# Reading the interface of a minibinder against a Streptomyces protein

The surface this binder covers is mostly loop, with a few strands and helices contributing hydrophobic side chains, polar groups and positive charges. It belongs to a Streptomyces protein annotated as nitrilase/cyanide hydratase and apolipoprotein N-acyltransferase, of which the sequence here may be one domain.

Target: MASGPRGCPGPVAPAPACLAIAMQHTTDTGRCGRIRTLATMRADTETTPAPGAPDGPDGSGDLLGLGPEYLAFWREYHLCTLTTQRPDGSPHLVPVGVTFEPETGTARVITNRNSRKVANILRSTDEGGARVAVCQVDRGRWATLEGRARIRTEEAVVADAVRRYAERYGRTPGPNPDRVVIEIAVRRALGRGAGISRAS

Starting binder, 75 residues: MTEAEMRDWLKENYKVWAGIIEAVVSSGSSEDDKEAKEDAKDPLDAALGPEDTKAFIAWAKSPEGQALIEELRSQ

The predicted pose of the binder on its target:
């Protein structure tokens, strides 16, 4: 008995809308036509490693093993790129500054609230936050942080991100009432040429 | 930002920022390129803030800014 032909090629259905519906005050009475946004309490502990990635199903555990040269590379003055996913699944990849806090596994990007990268993150239905990556390259050294992003607008959070930015990049940015923070819970670190693992 | 500050910042940052600076100062601004120009401008806004970015871009397009960019590009 023959099985039917395979369906269309392409990825499996987009990540399921795993966001659990939580009743909140509706925030949208305008032109969008959308009424509610929900967050799901799905496990953010996906344990299946990606092919070719370092071992380590627990991103936090991997971050504790990062070598001092790798961490120093993230403190050096380097511009990075950030990839986000457009609603249609296509990639958006643009230059950003990044600060990395290894103690909490947090990476941060300061940007404008109306930017494409922010819209991509806000529209994501990925469980546990929008899947993103940041990368920096310096000749034969490169480093990537992969993780889940959310947008922070709280004044204290934005001020902290600006302070961290100034520490890495040597200048405090001027005021920007539209500034927000892309806060990345780092799940995986990759890289080569800069001592990614502690050596004994 | 004063002109002296813009010159100093450009000298210190050109090696890292050259591609972004070249992208935002290029002539022939088009509405079709609006998103791409905003994406290129965003890291300058992050570094300088929007008012200083505006001043920097205007200065970088001026003959004085272009002369320094040419000098740094040739190094």
């Amino acid at each position: 008995m023959a099985s039917g032909p395979r369906g269309c090629p392409g990825p499996v259905a987009p990540a399921p809308a795993c966001l659990a519906i939580a009743m909140q005050h509706t925030t949208d009475t305008g032109r969008c036509g959308r009424i509610r946004t929900l967050a799901t309490m799905r496990a953010d502990t996906e344990t299946t490693p990606a092919p070719g990635a370092p071992d380590g199903p627990d991103g936090s555990g991997d971050l504790l093993g990062l070598g001092p040269e790798y961490l120093a590379f993230w403190r050096e003055y380097h511009l990075c790129t950030l990839t986000t996913q457009r609603p249609d699944g296509s990639p958006h990849l643009v230059p950003v500054g990044v600060t990395f806090e290894p103690e909490t596994g947090t990476a941060r990007v300061i940007t404008n609230r109306n930017s494409r990268k922010v819209a991509n993150i806000l529209r994501s239905t990925d469980e546990g936050g929008a899947r993103v990556a940041v990368c920096q390259v310096d000749r034969g050294r490169w480093a990537t942080l992969e993780g889940r992003a959310r947008i922070r607008t709280e004044e204290a959070v934005v001020a902290d991100a600006v302070r961290r930015y100034a520490e890495r990049y040597g200048r405090t940015p001027g005021p920007n009432p539209d500034r927000v923070v892309i806060e990345i819970a780092v799940r995986r670190a990759l890289g080569r040429g800069a001592g990614i693992s502690r050596a004994s | 930002m004063t002109e002296a500050e813009m010159r100093d910042w450009l000298k210190e940052n050109y090696k890292v920022w050259a591609g972004i600076i070249e992208a935002v100062v290029s002539s022939g601004s088009s509405e079709d390129d609006k998103e791409a120009k905003e994406d290129a401008k965003d890291p300058l806004d992050a570094a300088l803030g929007p008012e200083d970015t505006k001043a920097f871009i205007a200065w970088a397009k001026s003959p004085e800014g272009q002369a320094l960019i040419e000098e740094l590009r040739s190094q």

All structures and binding effects here are model predictions, not experimental findings. Each variant is built from, and compared with, the best design so far, which I call the working design.

## 1. Aspartate 42 to phenylalanine and alanine 46 to valine

This variant looks like a far worse binder than the working design in the prediction, and has no reliable placement on the target. Both positions lie in the binder's second helix. Asp42 hydrogen-bonds to the target's Thr111 and Asn112 and forms a salt bridge with Lys117, while Ala46 rests against Ile110 and Tyr165. Phenylalanine cannot supply those polar interactions and valine adds bulk, so either could be responsible.

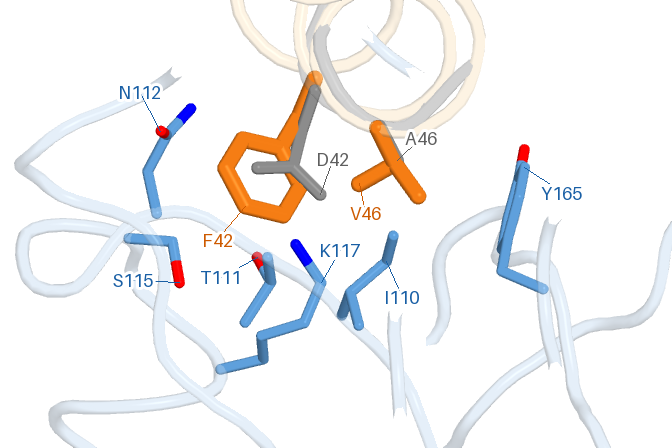
Aspartate 42 to phenylalanine and alanine 46 to valine, overlaid on the earlier pose, with old side chains gray, new ones orange and target Ile110, Thr111, Asn112, Lys117 and Tyr165 blue. The close-ups each come from a single predicted structure, whose polar contacts are dashed; only those that persist from model to model count as bonds in the text.

## 2. Aspartate 39 to lysine

With lysine 39 in place, the binder is predicted to underperform the working design badly. Asp39, in the second helix, hydrogen-bonds to the target's His92 and touches Val94, whereas the variant has no dependable binding mode. A positive charge is probably unwelcome so near the target's Arg116 and Lys117.

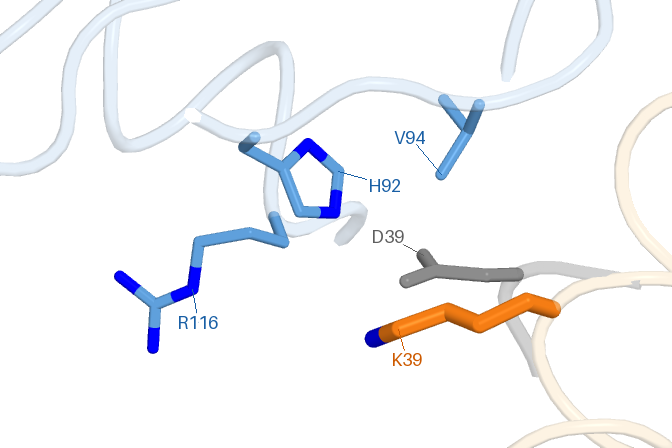
Aspartate 39 to lysine, overlaid on the earlier pose beside target His92, Val94 and Arg116.

## 3. Valine 16 to tryptophan and glycine 49 to lysine

Predicted affinity drops sharply, and the complex becomes uncertain. Val16, in the first helix, lies against the target's Tyr77 and Leu79, and Gly49, in a binder loop, grazes Pro173, Gly174 and Arg179. Tryptophan may be too bulky, or lysine may strain the loop while bringing a like charge toward Arg179.

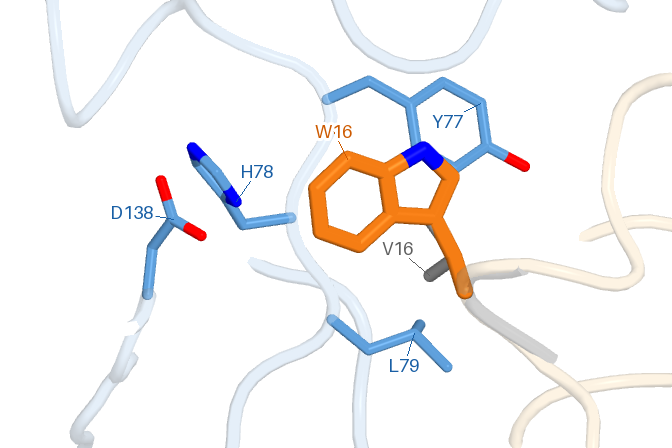
Valine 16 to tryptophan, overlaid on the earlier pose beside target Tyr77, His78 and Leu79.

## 4. Tryptophan 9 to asparagine

This mutation is predicted to be strongly affinity-reducing, with no trustworthy pose left. Trp9 only brushes the target's Arg171, so its contacts don't explain the loss. The large ring may instead support the binder's own fold from within the first helix.

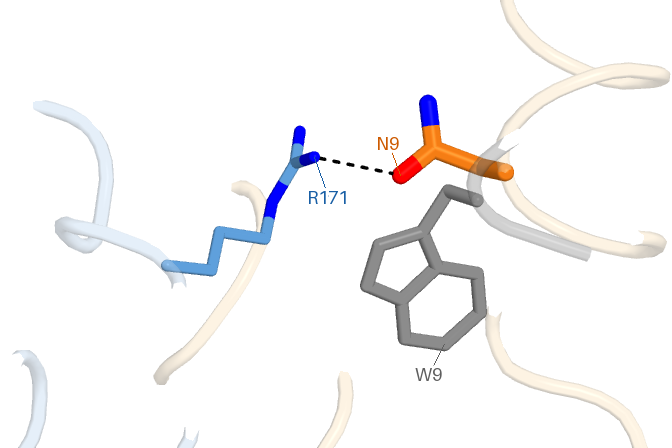
Tryptophan 9 to asparagine, with target Arg171.

## 5. Glutamate 35 to leucine and alanine 47 to valine

Versus the working design, this variant is expected to be much the weaker binder, and it cannot be placed with confidence. In the second helix, Glu35 forms a salt bridge with the target's Arg116, and Ala47 lightly meets Tyr165 and the stretch from Arg171 to Pro173. Leucine removes the charge, and branched valine may crowd that stretch or destabilize the helix. The two effects can't be separated.

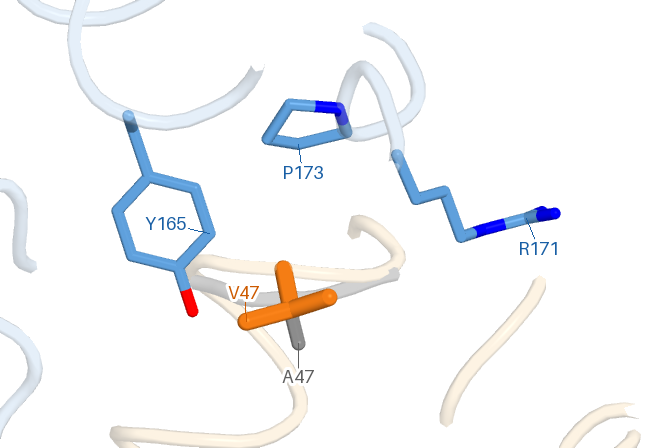
Alanine 47 to valine, overlaid on the earlier pose beside target Tyr165, Arg171 and Pro173.

## 6. Isoleucine 20 to leucine

As modelled, this variant looks neither better nor worse than the working design, so Ile20 stays. Both side chains reach from the first helix to the target's Pro95. That nonpolar contact seems indifferent to where the side chain branches.

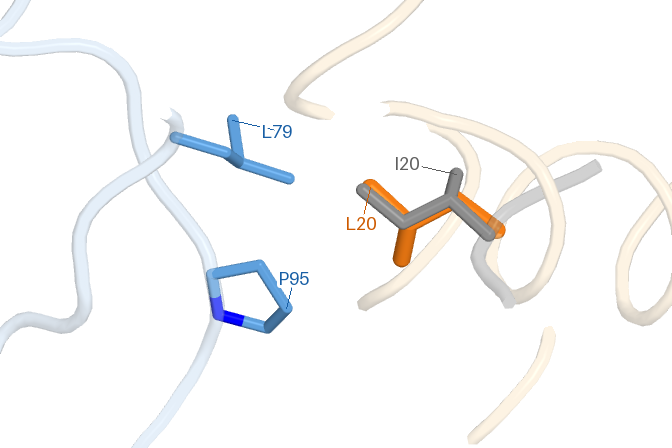
Isoleucine 20 to leucine, with target Leu79 and Pro95.

## 7. Leucine 48 to methionine

With methionine here, the binder appears to match the working design in predicted binding, and Leu48 is kept. At the end of the second helix, Leu48 leans against the target's Arg171 and makes a backbone-to-backbone hydrogen bond with Gly174. Methionine keeps that bond but loses the Arg171 contact, which suggests the contact is dispensable when a sizeable hydrophobic side chain remains.

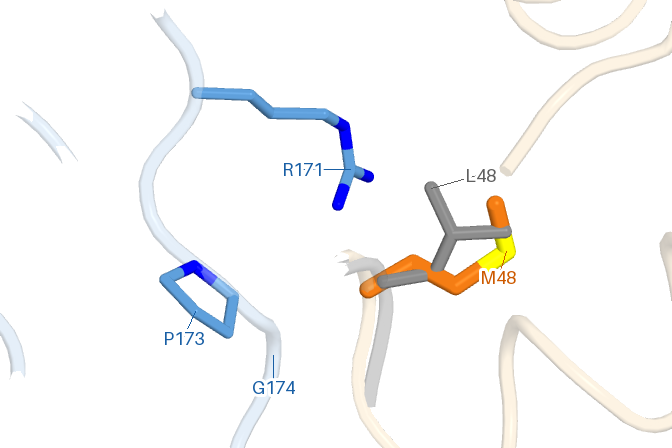
Leucine 48 to methionine, with target Arg171, Pro173 and Gly174.

## 8. Tryptophan 17 to histidine and alanine 58 to lysine

Predicted affinity falls steeply, and no convincing complex emerges. Trp17, in the first helix, hydrogen-bonds to the target's Tyr77 and covers Leu79, a combination the smaller, more polar histidine may not manage. Ala58, in the third helix, has no consistent target contact, but lysine there could disturb the fold, so neither mutation can take the blame alone.

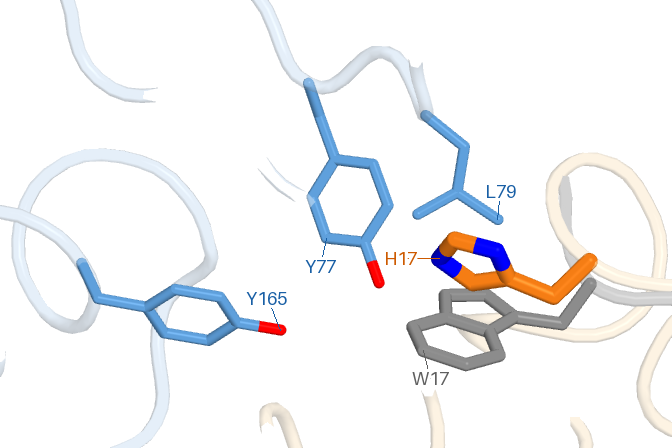
Tryptophan 17 to histidine, overlaid on the earlier pose beside target Tyr77, Leu79 and Tyr165.

## 9. Alanine 46 to isoleucine

The prediction classes this mutation as heavily affinity-reducing. Alanine's methyl group fits against the target's Ile110 and Tyr165, while isoleucine gives no reliable pose. Those neighbours are hydrophobic, so the likely problem is space, with a larger side chain holding the helix off the surface.

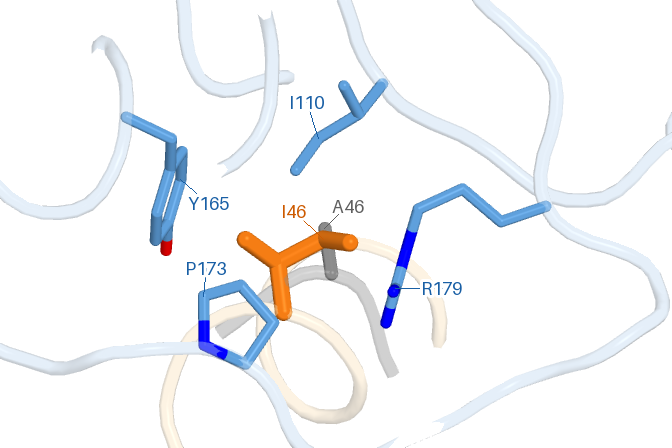
Alanine 46 to isoleucine, with target Ile110, Tyr165, Pro173 and Arg179.

## 10. Leucine 48 to alanine

This is probably a far weaker binder than the working design, judging by the model, which cannot settle on a pose. Alanine has the backbone atoms needed to bond with the target's Gly174, and methionine does fine without touching Arg171. My inference is that hydrophobic bulk at 48 holds this part of the binder in shape.

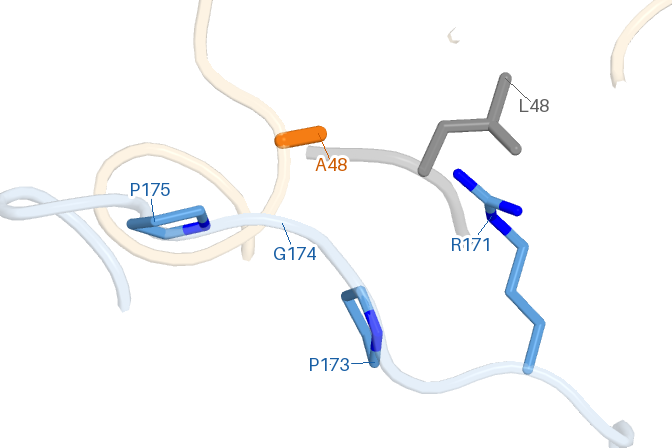
Leucine 48 to alanine, overlaid on the earlier pose beside target Arg171, Pro173, Gly174 and Pro175.

## 11. Glutamate 51 to lysine

This variant looks about as good as the working design in predicted binding, and is not carried forward. Neither side chain at this third-helix position makes lasting contact with the target, which is probably why a full charge reversal matters so little.

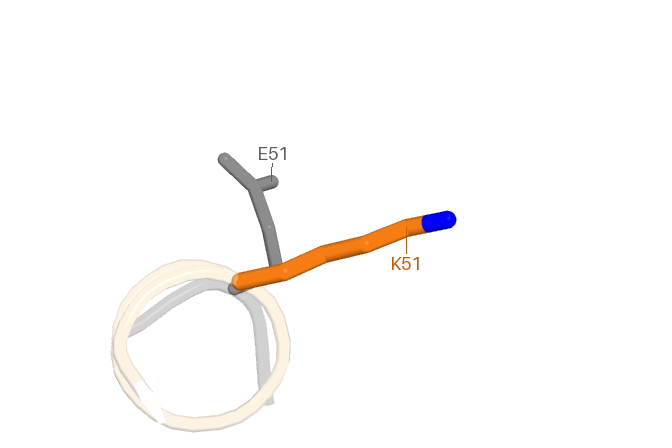
Glutamate 51 to lysine, with no target residue close enough to be drawn.

## 12. Alanine 46 to leucine

With leucine at 46, the binder is predicted to fall far short of the working design, and its placement is unreliable. Leucine suits a helix better than isoleucine and branches farther out, yet fares similarly. That points to size as the limit beside the target's Ile110 and Tyr165.

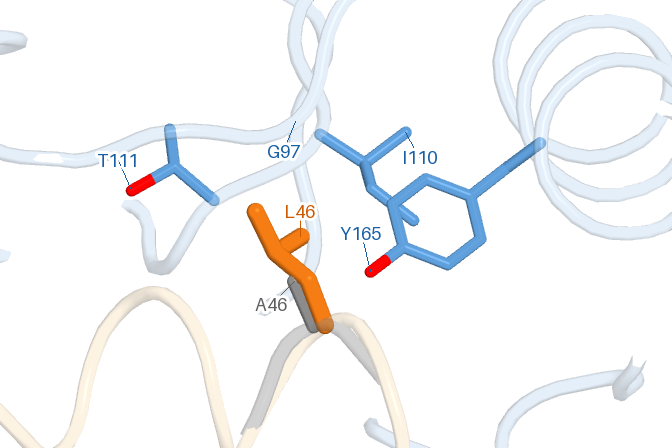
Alanine 46 to leucine, overlaid on the earlier pose beside target Gly97, Ile110, Thr111 and Tyr165.

## 13. Tryptophan 9 to methionine and glycine 49 to alanine

Computed affinity goes a long way down, with no credible binding mode. Trp9 only skims the target's Arg171, and Gly49 its Pro173, Gly174 and Arg179, so lost contacts explain little. Methionine may not fill the space tryptophan occupies in the binder, or the loop may need backbone angles that favor glycine.

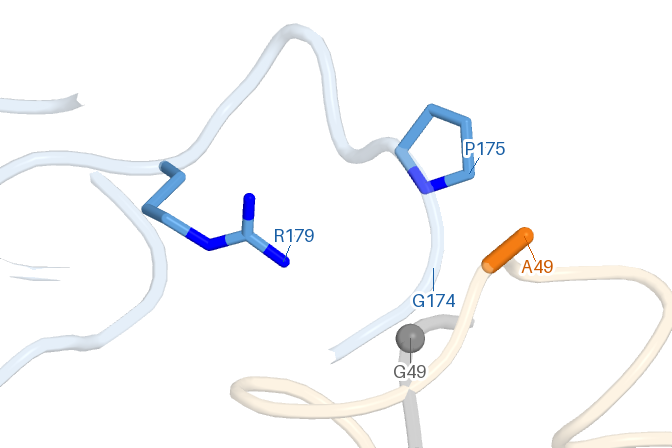
Glycine 49 to alanine, overlaid on the earlier pose beside target Gly174, Pro175 and Arg179.

## 14. Aspartate 42 to asparagine and alanine 46 to proline

This pair is predicted to reduce affinity severely, leaving the complex in doubt. Asparagine could still hydrogen-bond to the target's Thr111 and Asn112, but lacks the charge to pair with Lys117. Proline, replacing the alanine beside Ile110 and Tyr165, tends to break helices. Either could account for the result.

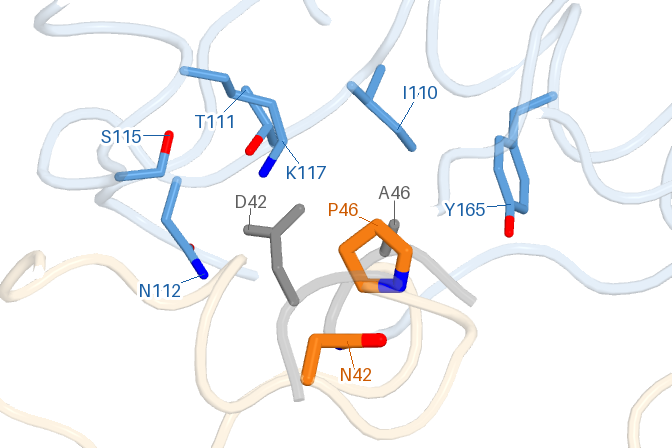
Aspartate 42 to asparagine and alanine 46 to proline, overlaid on the earlier pose beside target Ile110, Thr111, Asn112, Lys117 and Tyr165.

## 15. Leucine 48 to lysine

Against the working design, this variant is expected to bind much more weakly, and it has no dependable pose. Lysine is long like methionine, but puts a positive charge where leucine meets the target's Arg171. Together with the alanine result, this suggests that 48 needs both bulk and nonpolar character.

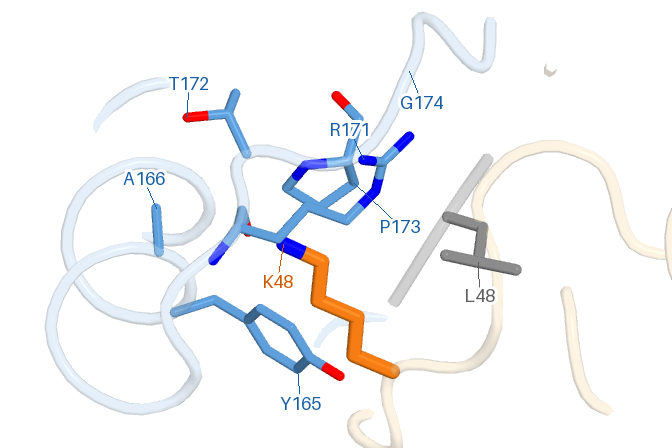
Leucine 48 to lysine, overlaid on the earlier pose beside target Tyr165, Arg171, Pro173 and Gly174.

## 16. Valine 16 to glutamine and proline 43 to valine

This variant looks like a better binder in the prediction, and becomes the working design. Where Val16 offers only nonpolar contact with the target's Tyr77 and Leu79, Gln16 hydrogen-bonds to the backbone of both and still lies against Tyr77. Its slim, amide-tipped side chain seems well suited to a loop with available backbone groups.

Val43 keeps proline's contact with the target's Pro95 and may let the second helix form more regularly. Elsewhere, the binder's Glu35 now nestles against Arg116 and its Glu38 forms a salt bridge with that arginine, while Ala46 loses touch with Tyr165. The credit belongs to the two mutations jointly, since neither is tested alone.

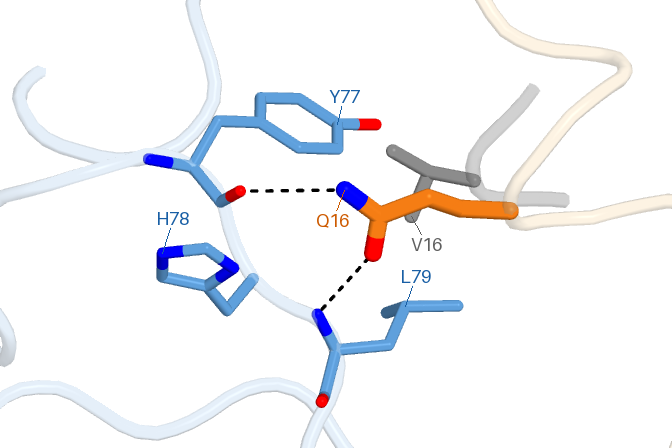
Valine 16 to glutamine, with target Tyr77, His78 and Leu79.

## 17. Glutamate 35 to aspartate and aspartate 39 to leucine

With these two in place, the binder is predicted to trail the new working design by a wide margin, and it loses its well-defined pose. In that design, Glu35 forms salt bridges with the target's Arg86 and Arg116, and Asp39 pairs with Arg116 as well as contacting His92 and Val94. Aspartate at 35 may be too short, while leucine at 39 can offer neither charge nor a side-chain hydrogen bond.

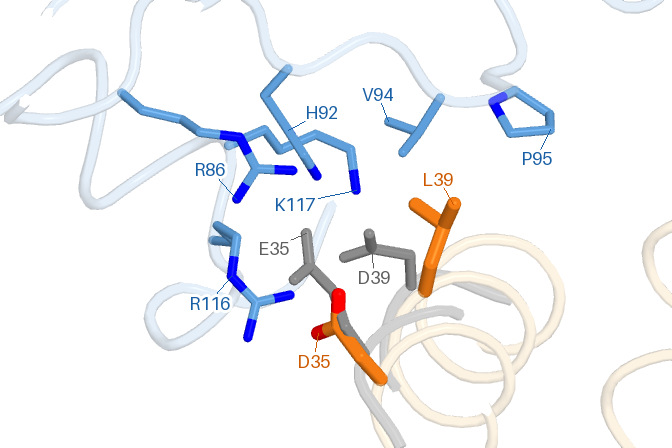
Glutamate 35 to aspartate and aspartate 39 to leucine, overlaid on the earlier pose beside target Arg86, His92, Val94, Arg116 and Lys117.

## 18. Aspartate 39 to glutamate

Predicted affinity goes up, and this becomes the working design. Glu39 keeps the hydrogen bond to the target's His92 and the contact with Val94, but its salt bridge moves from Arg116 to Lys117. The extra methylene plausibly lets the acid reach a better position.

The binder's Ala46 also regains Tyr165. The gain comes despite some apparent costs: Glu35 loses its Arg86 bridge and its close fit against Arg116, Glu38 loses its Arg116 bridge, and the binder's Lys15 approaches the like-charged Arg139 of the target.

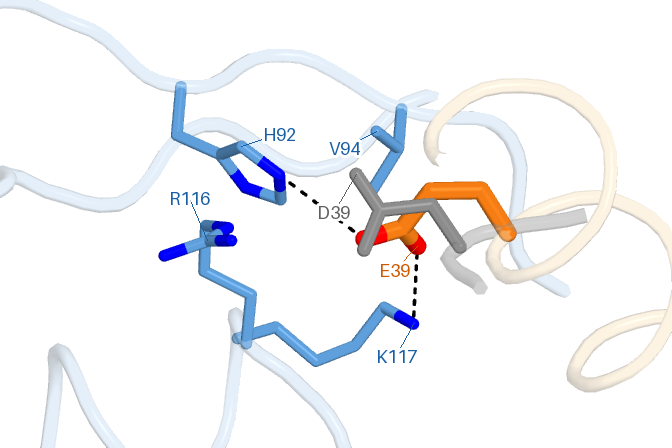
Aspartate 39 to glutamate, with target His92, Val94, Arg116 and Lys117.

## The resulting design

The best design carries valine 16 to glutamine, proline 43 to valine and aspartate 39 to glutamate. It is predicted to bind far better than the starting design, with a confidently modelled interface.

Final binder: MTEAEMRDWLKENYKQWAGIIEAVVSSGSSEDDKEAKEEAKDVLDAALGPEDTKAFIAWAKSPEGQALIEELRSQ

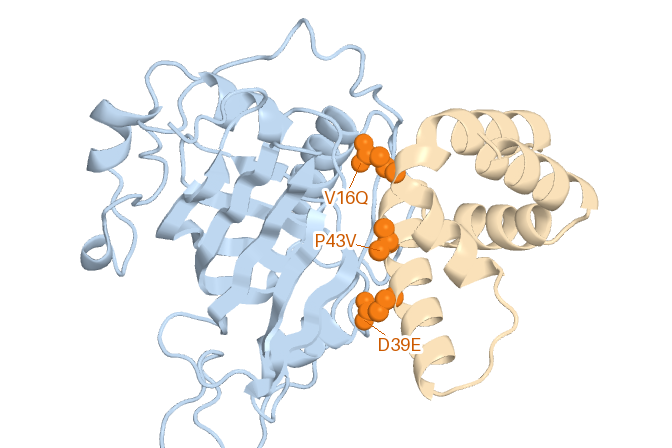
The whole final complex, with the target pale blue, the binder pale orange and the side chains that differ from the start as orange spheres.

## What this target wants

The predictions favor an acidic face on the binder's second helix. Glu39 serves the target's His92 and Lys117, Asp42 serves Thr111, Asn112 and Lys117, and Asp45 also bonds to Asn112. Position 39 has the direct evidence: glutamate beats aspartate, and lysine fares badly. Asp42 is only ever changed alongside another residue.

Nonpolar positions on that helix need the appropriate size. The models favor a small alanine at 46 against the target's Ile110 and Tyr165, and leucine or methionine at 48, whose backbone bonds to Gly174. Valine at 43 meets Pro95.

On the first helix, the favored arrangement has Asn13, Gln16 and Trp17 hydrogen-bonding around the target's Tyr77 and Leu79, with Gln16 introduced together with Val43. The binder's Met1 and Asp52 engage Arg171, and Pro50 meets Asn176, though none of these is varied.

The changes to avoid are added bulk at 46, a small or positively charged residue at 48, and a positive charge at 39. Keep Trp9 despite its slight target contact, and be cautious with Gly49, which is replaced only in paired variants that fare poorly.